The target is a BolA family transcriptional regulator from Robiginitomaculaceae.

Target sequence: MGHIASLIKEKLEANFSPSHLEIIDQSHQHAHHAGAKAHAEQHGHAPGSGESHFHVIIVSEKFKGQGLLARHRAVMDVLADVMDGHVHALSLDAKAP

Starting minibinder sequence: QHPPQQMPEEVPSRRAADALIRQLRRELRRDLPPQFYFEVRRRRGRDRRGRPVWVVIVSIFRN

Predicted starting complex, target first:
Amino acid sequence: MGHIASLIKEKLEANFSPSHLEIIDQSHQHAHHAGAKAHAEQHGHAPGSGESHFHVIIVSEKFKGQGLLARHRAVMDVLADVMDGHVHALSLDAKAP
Amino acid sequence: QHPPQQMPEEVPSRRAADALIRQLRRELRRDLPPQFYFEVRRRRGRDRRGRPVWVVIVSIFRN
Repeated sequence: MGHIASLIKEKLEANFSPSHLEIIDQSHQHAHHAGAKAHAEQHGHAPGSGESHFHVIIVSEKFKGQGLLARHRAVMDVLADVMDGHVHALSLDAKAP
Repeated sequence: QHPPQQMPEEVPSRRAADALIRQLRRELRRDLPPQFYFEVRRRRGRDRRGRPVWVVIVSIFRN
């Protein structure tokens, strides 16, 4: 597990006590030069750099009673510092059990 | 495909997808801070058992 993925895991475990957590690095799947070049220019990194695209699946009791946008906001508040650096794309599947 | 934040949601029908899209657009127009903008779309997909579903995807971008 890469350093950024470990940081995401630590933050999500500490804040949501999830019953299920998957963090999937999808950076090589998005290494197509045209799209990756646009993201690199916006972010200042070379196209195809690792740990730039993640898919996260998280299941937590703390999401009970929350709509889709509230669940997403809660996670993104926790990950704000991570999203300001090398990570520039996150797909999030956040569910209550 | 590189939006900063995406939120997929599986729904069982196109009607359910369209209803969810209308609800999400209302909430986002009301609540999303002005430094962000959004896109809401739907696509066909499959659940983890391979059954056909619709997927509603919210993408949030910074200005």

All structures and binding changes described here are computed predictions, not experimental observations.

The first step changes binder Gln6 to Ile, in the first strand, and Leu28 to Tyr, in the first helix. Neither has assignable contacts, since the starting design has no reliable placement on the target. The variant is predicted to bind worse, so the start remains the incumbent, the best design so far. The variant cannot be placed reliably either, leaving the loss unexplained.

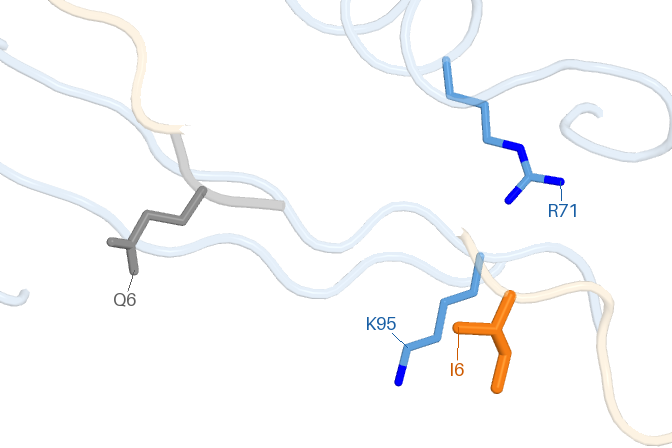
Gln6 to Ile, with the old side chain in gray overlaid on the new pose, the new one in orange, and target Arg71 and Lys95 in blue. These views use one predicted model apiece and draw its polar contacts as dashes; the description keeps to bonds found in a majority of the models.

The next step changes binder His2 to Thr and Met7 to Trp, again without known partners. With these substitutions, the binder likely ranks below the incumbent. Its position remains uncertain, so no contact accounts for the result.

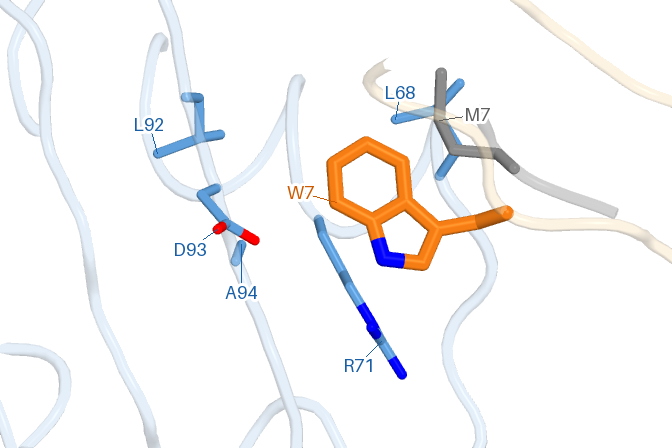
Met7 to Trp, overlaid on the new pose, with target Leu68, Arg71 and Leu92.

Binder Met7 to Leu and Glu9 to Phe alter two strand residues that also lack defined contacts. Put simply, the pair is predicted to make the binder stick less tightly. There is still no dependable pose from which to read a cause.

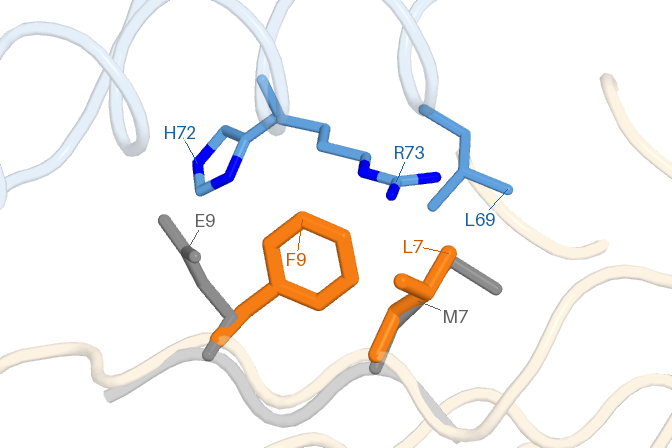
Met7 to Leu and Glu9 to Phe, overlaid on the new pose, with target Leu69, His72 and Arg73.

Binder His2 to Arg and Pro4 to Val change the N-terminal loop and first strand of the same unplaced design. When they are introduced, predicted binding improves greatly, and the variant becomes the incumbent. A defined pose appears: Arg2 hydrogen-bonds to and rests against target His30, while Val4 makes a backbone hydrogen bond with target Leu90. Proline lacks an amide hydrogen and valine favors extended strands, so easier strand pairing is a plausible cause, although neither substitution is tested alone.

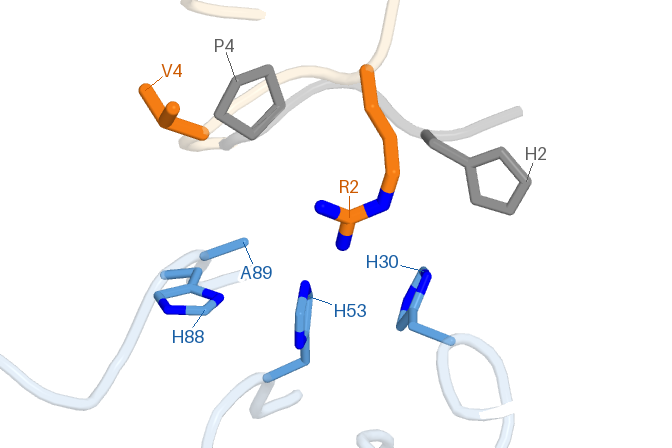
His2 to Arg and Pro4 to Val, overlaid on the new pose, with target His30, His53, His88 and Ala89.

Binder Val4 to Thr and Gln5 to Asn follow. Val4 pairs with the backbone of target Leu90, and Gln5 lies against target His72 and hydrogen-bonds to it. The modelled interface is far poorer than the incumbent's, and the pose becomes uncertain. The shorter asparagine may fall short of His72, or the more polar threonine may suit the strand's surroundings less well.

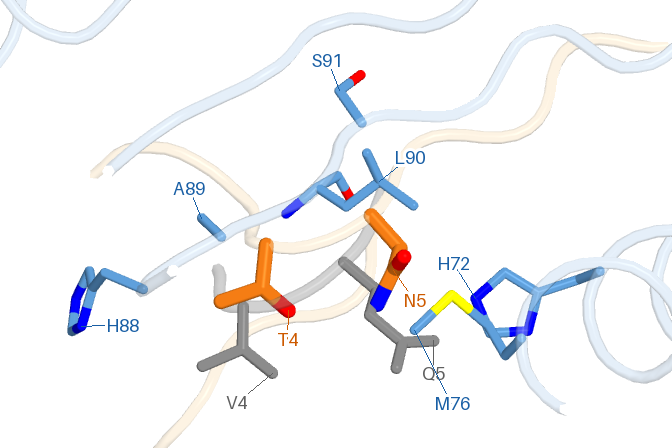
Val4 to Thr and Gln5 to Asn, with target His72, Met76 and Leu90.

In the binder's helix, Leu24 to Gly comes with Leu28 to Met. Leu24 touches target Leu68 and Leu69, and Leu28 touches Leu69. With both introduced, predicted affinity falls sharply, and no reliable pose remains. Glycine removes a hydrophobic side chain and tends to destabilize helices, which could undo the cover over the target's leucines, though the methionine may contribute.

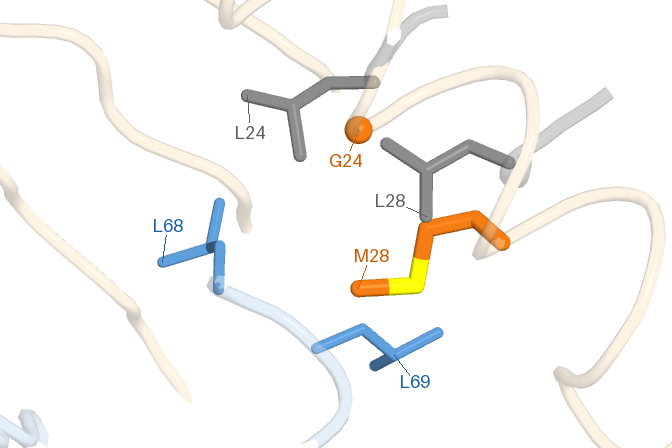
Leu24 to Gly and Leu28 to Met, with target Leu68 and Leu69.

Binder Gln5 to Ala, made alone, replaces a side chain that hydrogen-bonds to and leans on target His72. This variant is predicted to bind worse. Alanine only grazes target His72 and Leu90, suggesting that the pose survives with a small residue here but benefits from one that reaches farther.

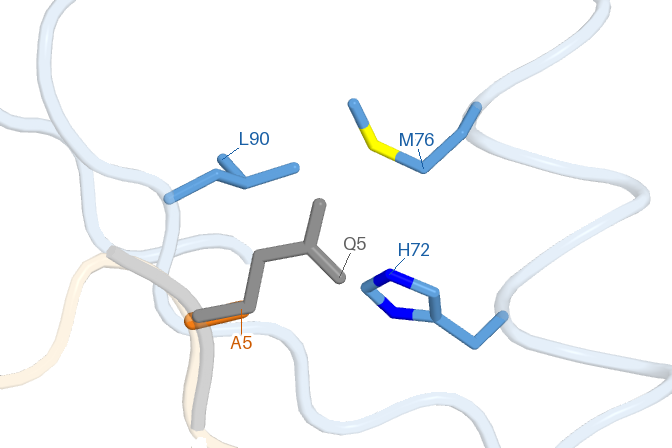
Gln5 to Ala, with target His72, Met76 and Leu90.

Binder Gln5 to Leu is then paired with Met7 to Val. Both original residues touch target His72, and Met7 also meets target Leu68 and Leu69. The resulting binder likely ranks far below the incumbent. It has no trustworthy placement, perhaps because short, branched valine cannot span methionine's partners, or because leucine gives up glutamine's hydrogen bond.

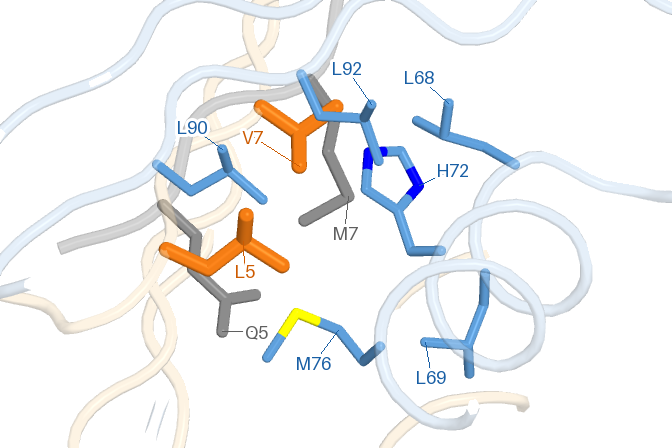
Gln5 to Leu and Met7 to Val, with target Leu68, Leu69 and His72.

Binder Pro8 to Ile and Leu28 to Phe replace residues that sit against target Asp93 and Leu69, respectively. In short, the binder is expected to hold on far less tightly. Its pose is no longer well defined. Losing proline's rigidity or crowding the helix contact with a ring could each be responsible.

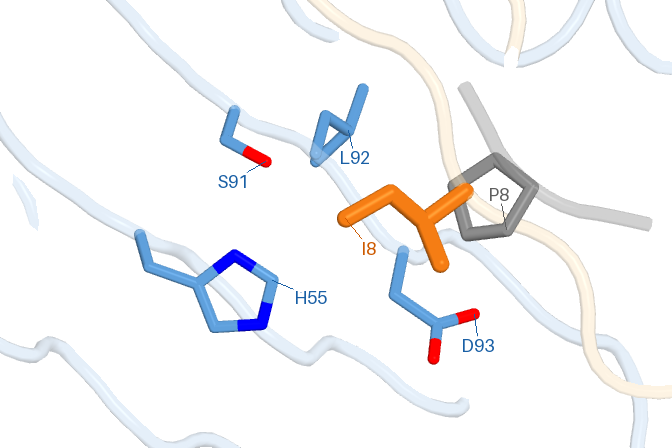
Pro8 to Ile, with target His55, Ser91, Leu92 and Asp93.

Binder Gln5 to His returns to the residue that touches and hydrogen-bonds to target His72. When it enters the incumbent, predicted binding improves, and the substitution is carried forward. His5 loses the hydrogen bond but nestles against both His72 and Met76 of the target, while binder Glu10 gains a salt bridge with target Lys95. The flat ring probably covers this part of the target helix better, and the new charge pair may add to the gain.

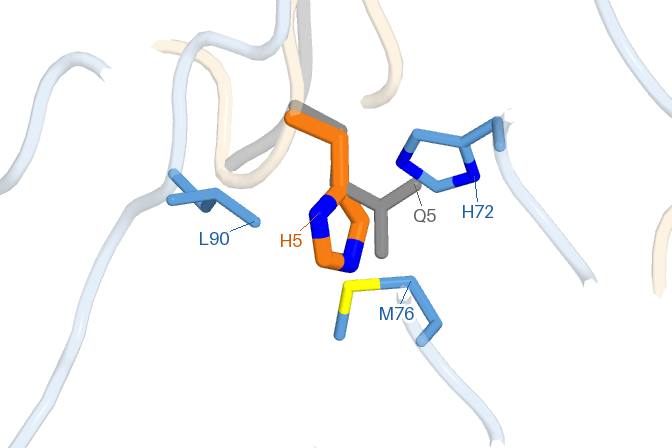
Gln5 to His, with target His72, Met76 and Leu90.

The next step combines binder Gln6 to Glu with Met7 to Ser. Gln6 makes backbone hydrogen bonds with target Leu90 and Leu92 and touches Ser91, while Met7 contacts target Leu68, Leu69 and His72. The computed interface is much worse than the incumbent's, with no dependable pose. Small, polar serine probably leaves the hydrophobic patch uncovered, although the added negative charge may also matter.

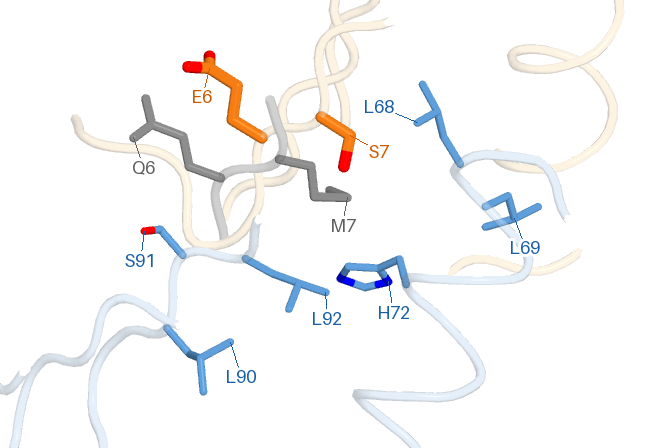
Gln6 to Glu and Met7 to Ser, with target Leu68, Leu69, His72 and Leu90 through Leu92.

Binder Glu27 to Gln removes the charge from a helix residue lying against target Leu69. Predicted affinity holds about steady, and the incumbent keeps its glutamate. Glutamine makes the same contact, which suggests that shape matters more than charge here.

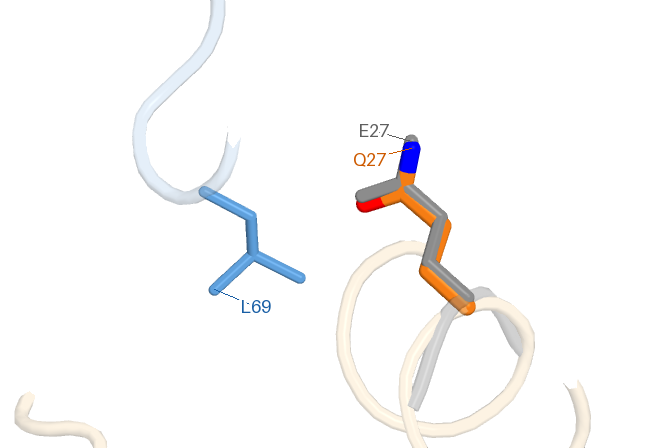
Glu27 to Gln, with target Leu69.

Binder Gln6 to Met changes the residue that touches target Ser91 and pairs with target Leu90 and Leu92. The variant is predicted to bind about as well as the incumbent and is not adopted. Methionine preserves those contacts, though binder Arg2 stops packing against target His30. The tolerance may arise because the hydrogen bonds at position 6 belong to the backbone.

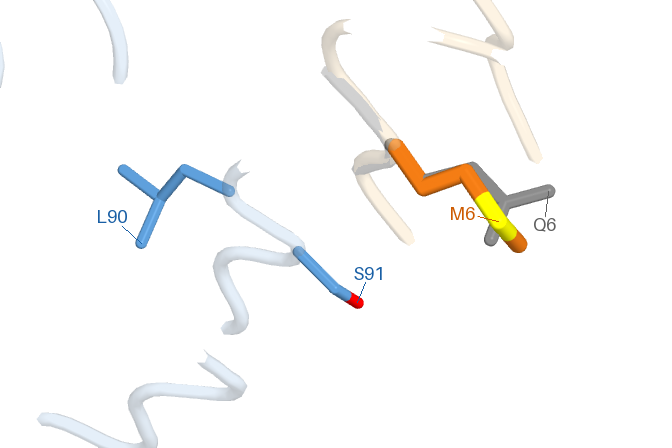
Gln6 to Met, with target Leu90 and Ser91.

Binder Glu9 to Gln neutralizes a residue that rests on target Leu68 and forms a salt bridge with target Arg71. With it, the binder likely ranks far below the incumbent. Glutamine retains the Leu68 contact but loses the salt bridge. Since the two side chains are nearly the same size, the charge appears to be what counts, in contrast to binder position 27.

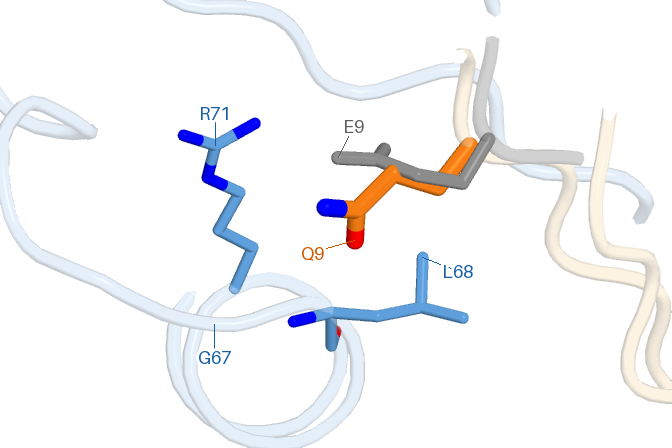
Glu9 to Gln, with target Gly67, Leu68 and Arg71.

Binder Arg2 to Gln is next combined with Glu9 to Gln. Arg2 touches and hydrogen-bonds to target His30, and Glu9 engages target Leu68 and Arg71. Put simply, the modelled binder sticks less tightly than the incumbent. The salt bridge is again missing, and Gln2 shifts its packing and hydrogen bond to target His33. The loss is smaller than with Glu9 to Gln alone, so the new loop contact may partly compensate.

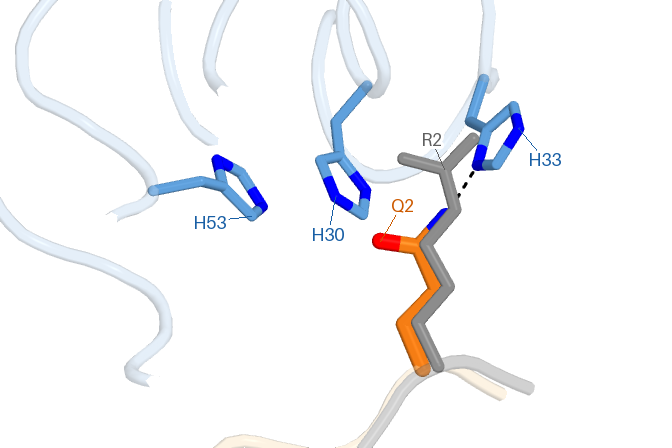
Arg2 to Gln, with target His30, His33 and His53.

Binder His5 to Asp and Gln6 to Phe alter neighbors that contact target His72 and Met76, and target Leu90 through Leu92, respectively. When both are introduced, predicted binding declines steeply, and the binder cannot be placed with confidence. Short, charged aspartate seems a poor replacement for a ring beside Met76, but the bulky phenylalanine could also disturb the paired strands.

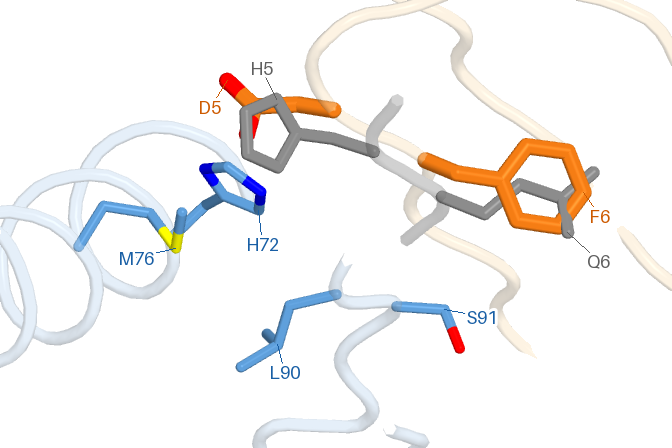
His5 to Asp and Gln6 to Phe, with target His72, Met76, Leu90 and Ser91.

Binder His5 to Phe comes with Pro8 to Thr. His5 lies against target His72 and Met76, and Pro8 against target Asp93. The predicted interface is far weaker than the incumbent's. Yet Phe5 keeps histidine's partners and reaches target Met83, while Thr8 trades the Asp93 contact for a backbone hydrogen bond with target Leu92. These contacts do not explain the loss, and neither substitution can be singled out.

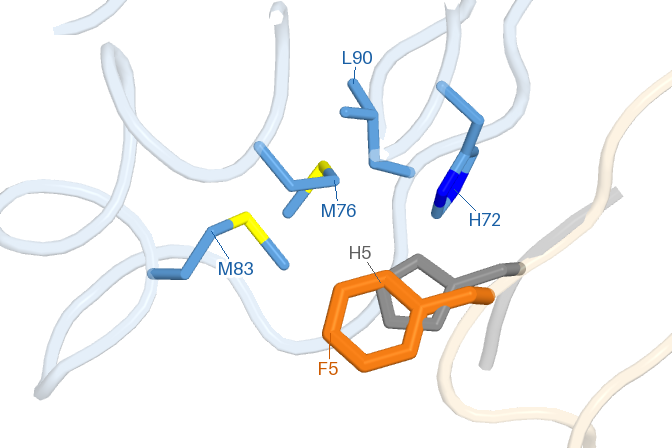
His5 to Phe, with target His72, Met76, Met83 and Leu90.

Binder Gln6 to Tyr and Glu27 to Met change one residue running alongside target Leu90 through Leu92 and another touching target Leu69. With the pair in place, computed affinity drops sharply, and the pose becomes unreliable. As with phenylalanine, an aromatic ring may fit poorly at position 6, although both rings are tested only alongside another substitution.

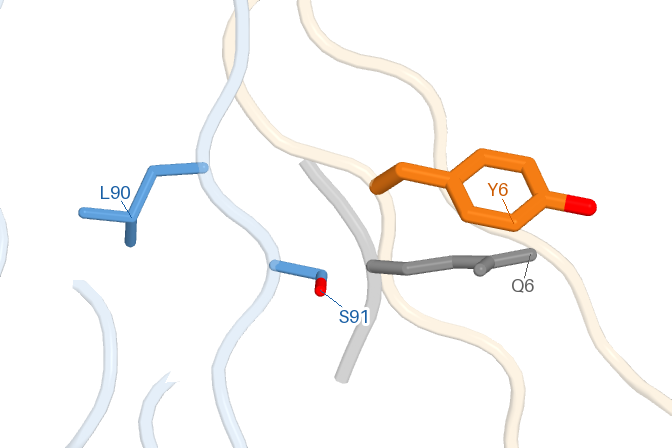
Gln6 to Tyr, with target Leu90 and Ser91.

Binder Arg2 to His and Gln6 to Thr revisit the loop contact with target His30 and the strand contact with target Leu90 through Leu92. This variant is predicted to bind better and becomes the incumbent. His2 keeps the hydrogen bond and packing with His30 and also touches target His33, while Thr6 preserves the backbone pairing and the Ser91 contact. The broader loop contact and threonine's preference for strands may each help. Because His2 restores the starting residue, arginine is evidently not required for a defined pose in this background.

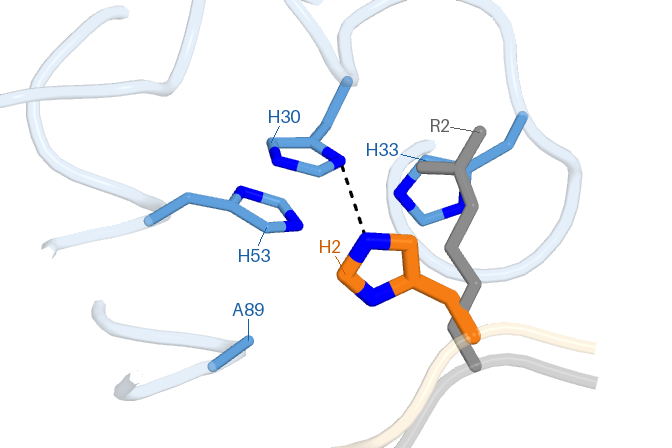
Arg2 to His, with target His30, His33, His53 and Ala89.

This is the best design overall, with a confidently modelled interface and far better predicted binding than the start. It differs from the start by Pro4 to Val, Gln5 to His and Gln6 to Thr.

Final sequence: QHPVHTMPEEVPSRRAADALIRQLRRELRRDLPPQFYFEVRRRRGRDRRGRPVWVVIVSIFRN

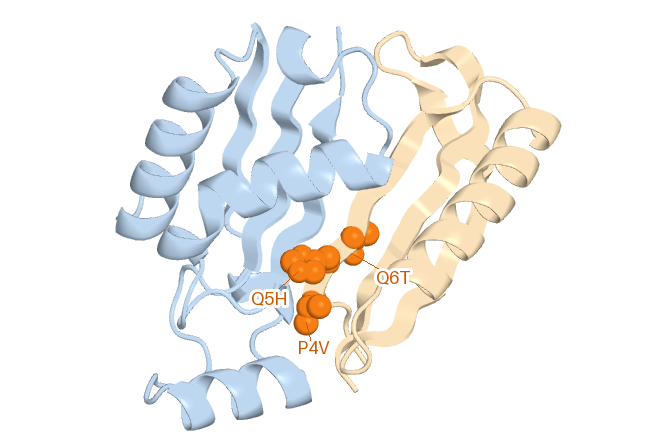
The final complex, with the target in pale blue, the binder in pale orange and the side chains that differ from the start as orange spheres.

The predictions favor a binder strand that pairs with the target backbone at Leu90 and Leu92. Strand-forming residues suit binder positions 4 and 6, with valine and threonine in the best design and glutamine or methionine also workable at 6. The clearest side-chain preferences, each isolated by a single substitution, are histidine at binder position 5, against target His72 and Met76, and negatively charged glutamate at 9, opposite target Arg71.

Around that strand, the favored design covers target Leu68 and Leu69 with hydrophobic binder residues Met7, Leu24 and Leu28, while position 27 accepts either glutamate or glutamine. A hydrogen-bonding side chain at binder position 2 meets target His30 and His33, binder Pro8 rests against target Asp93, and binder Glu10 pairs with target Lys95.

The predictions argue most directly against neutralizing binder position 9 or trimming position 5 to alanine. With less certainty, since the evidence comes from paired substitutions, they also discourage proline at 4, aromatic rings at 6, short side chains at 7, replacing Pro8, and disturbing the helix leucines at 24 and 28.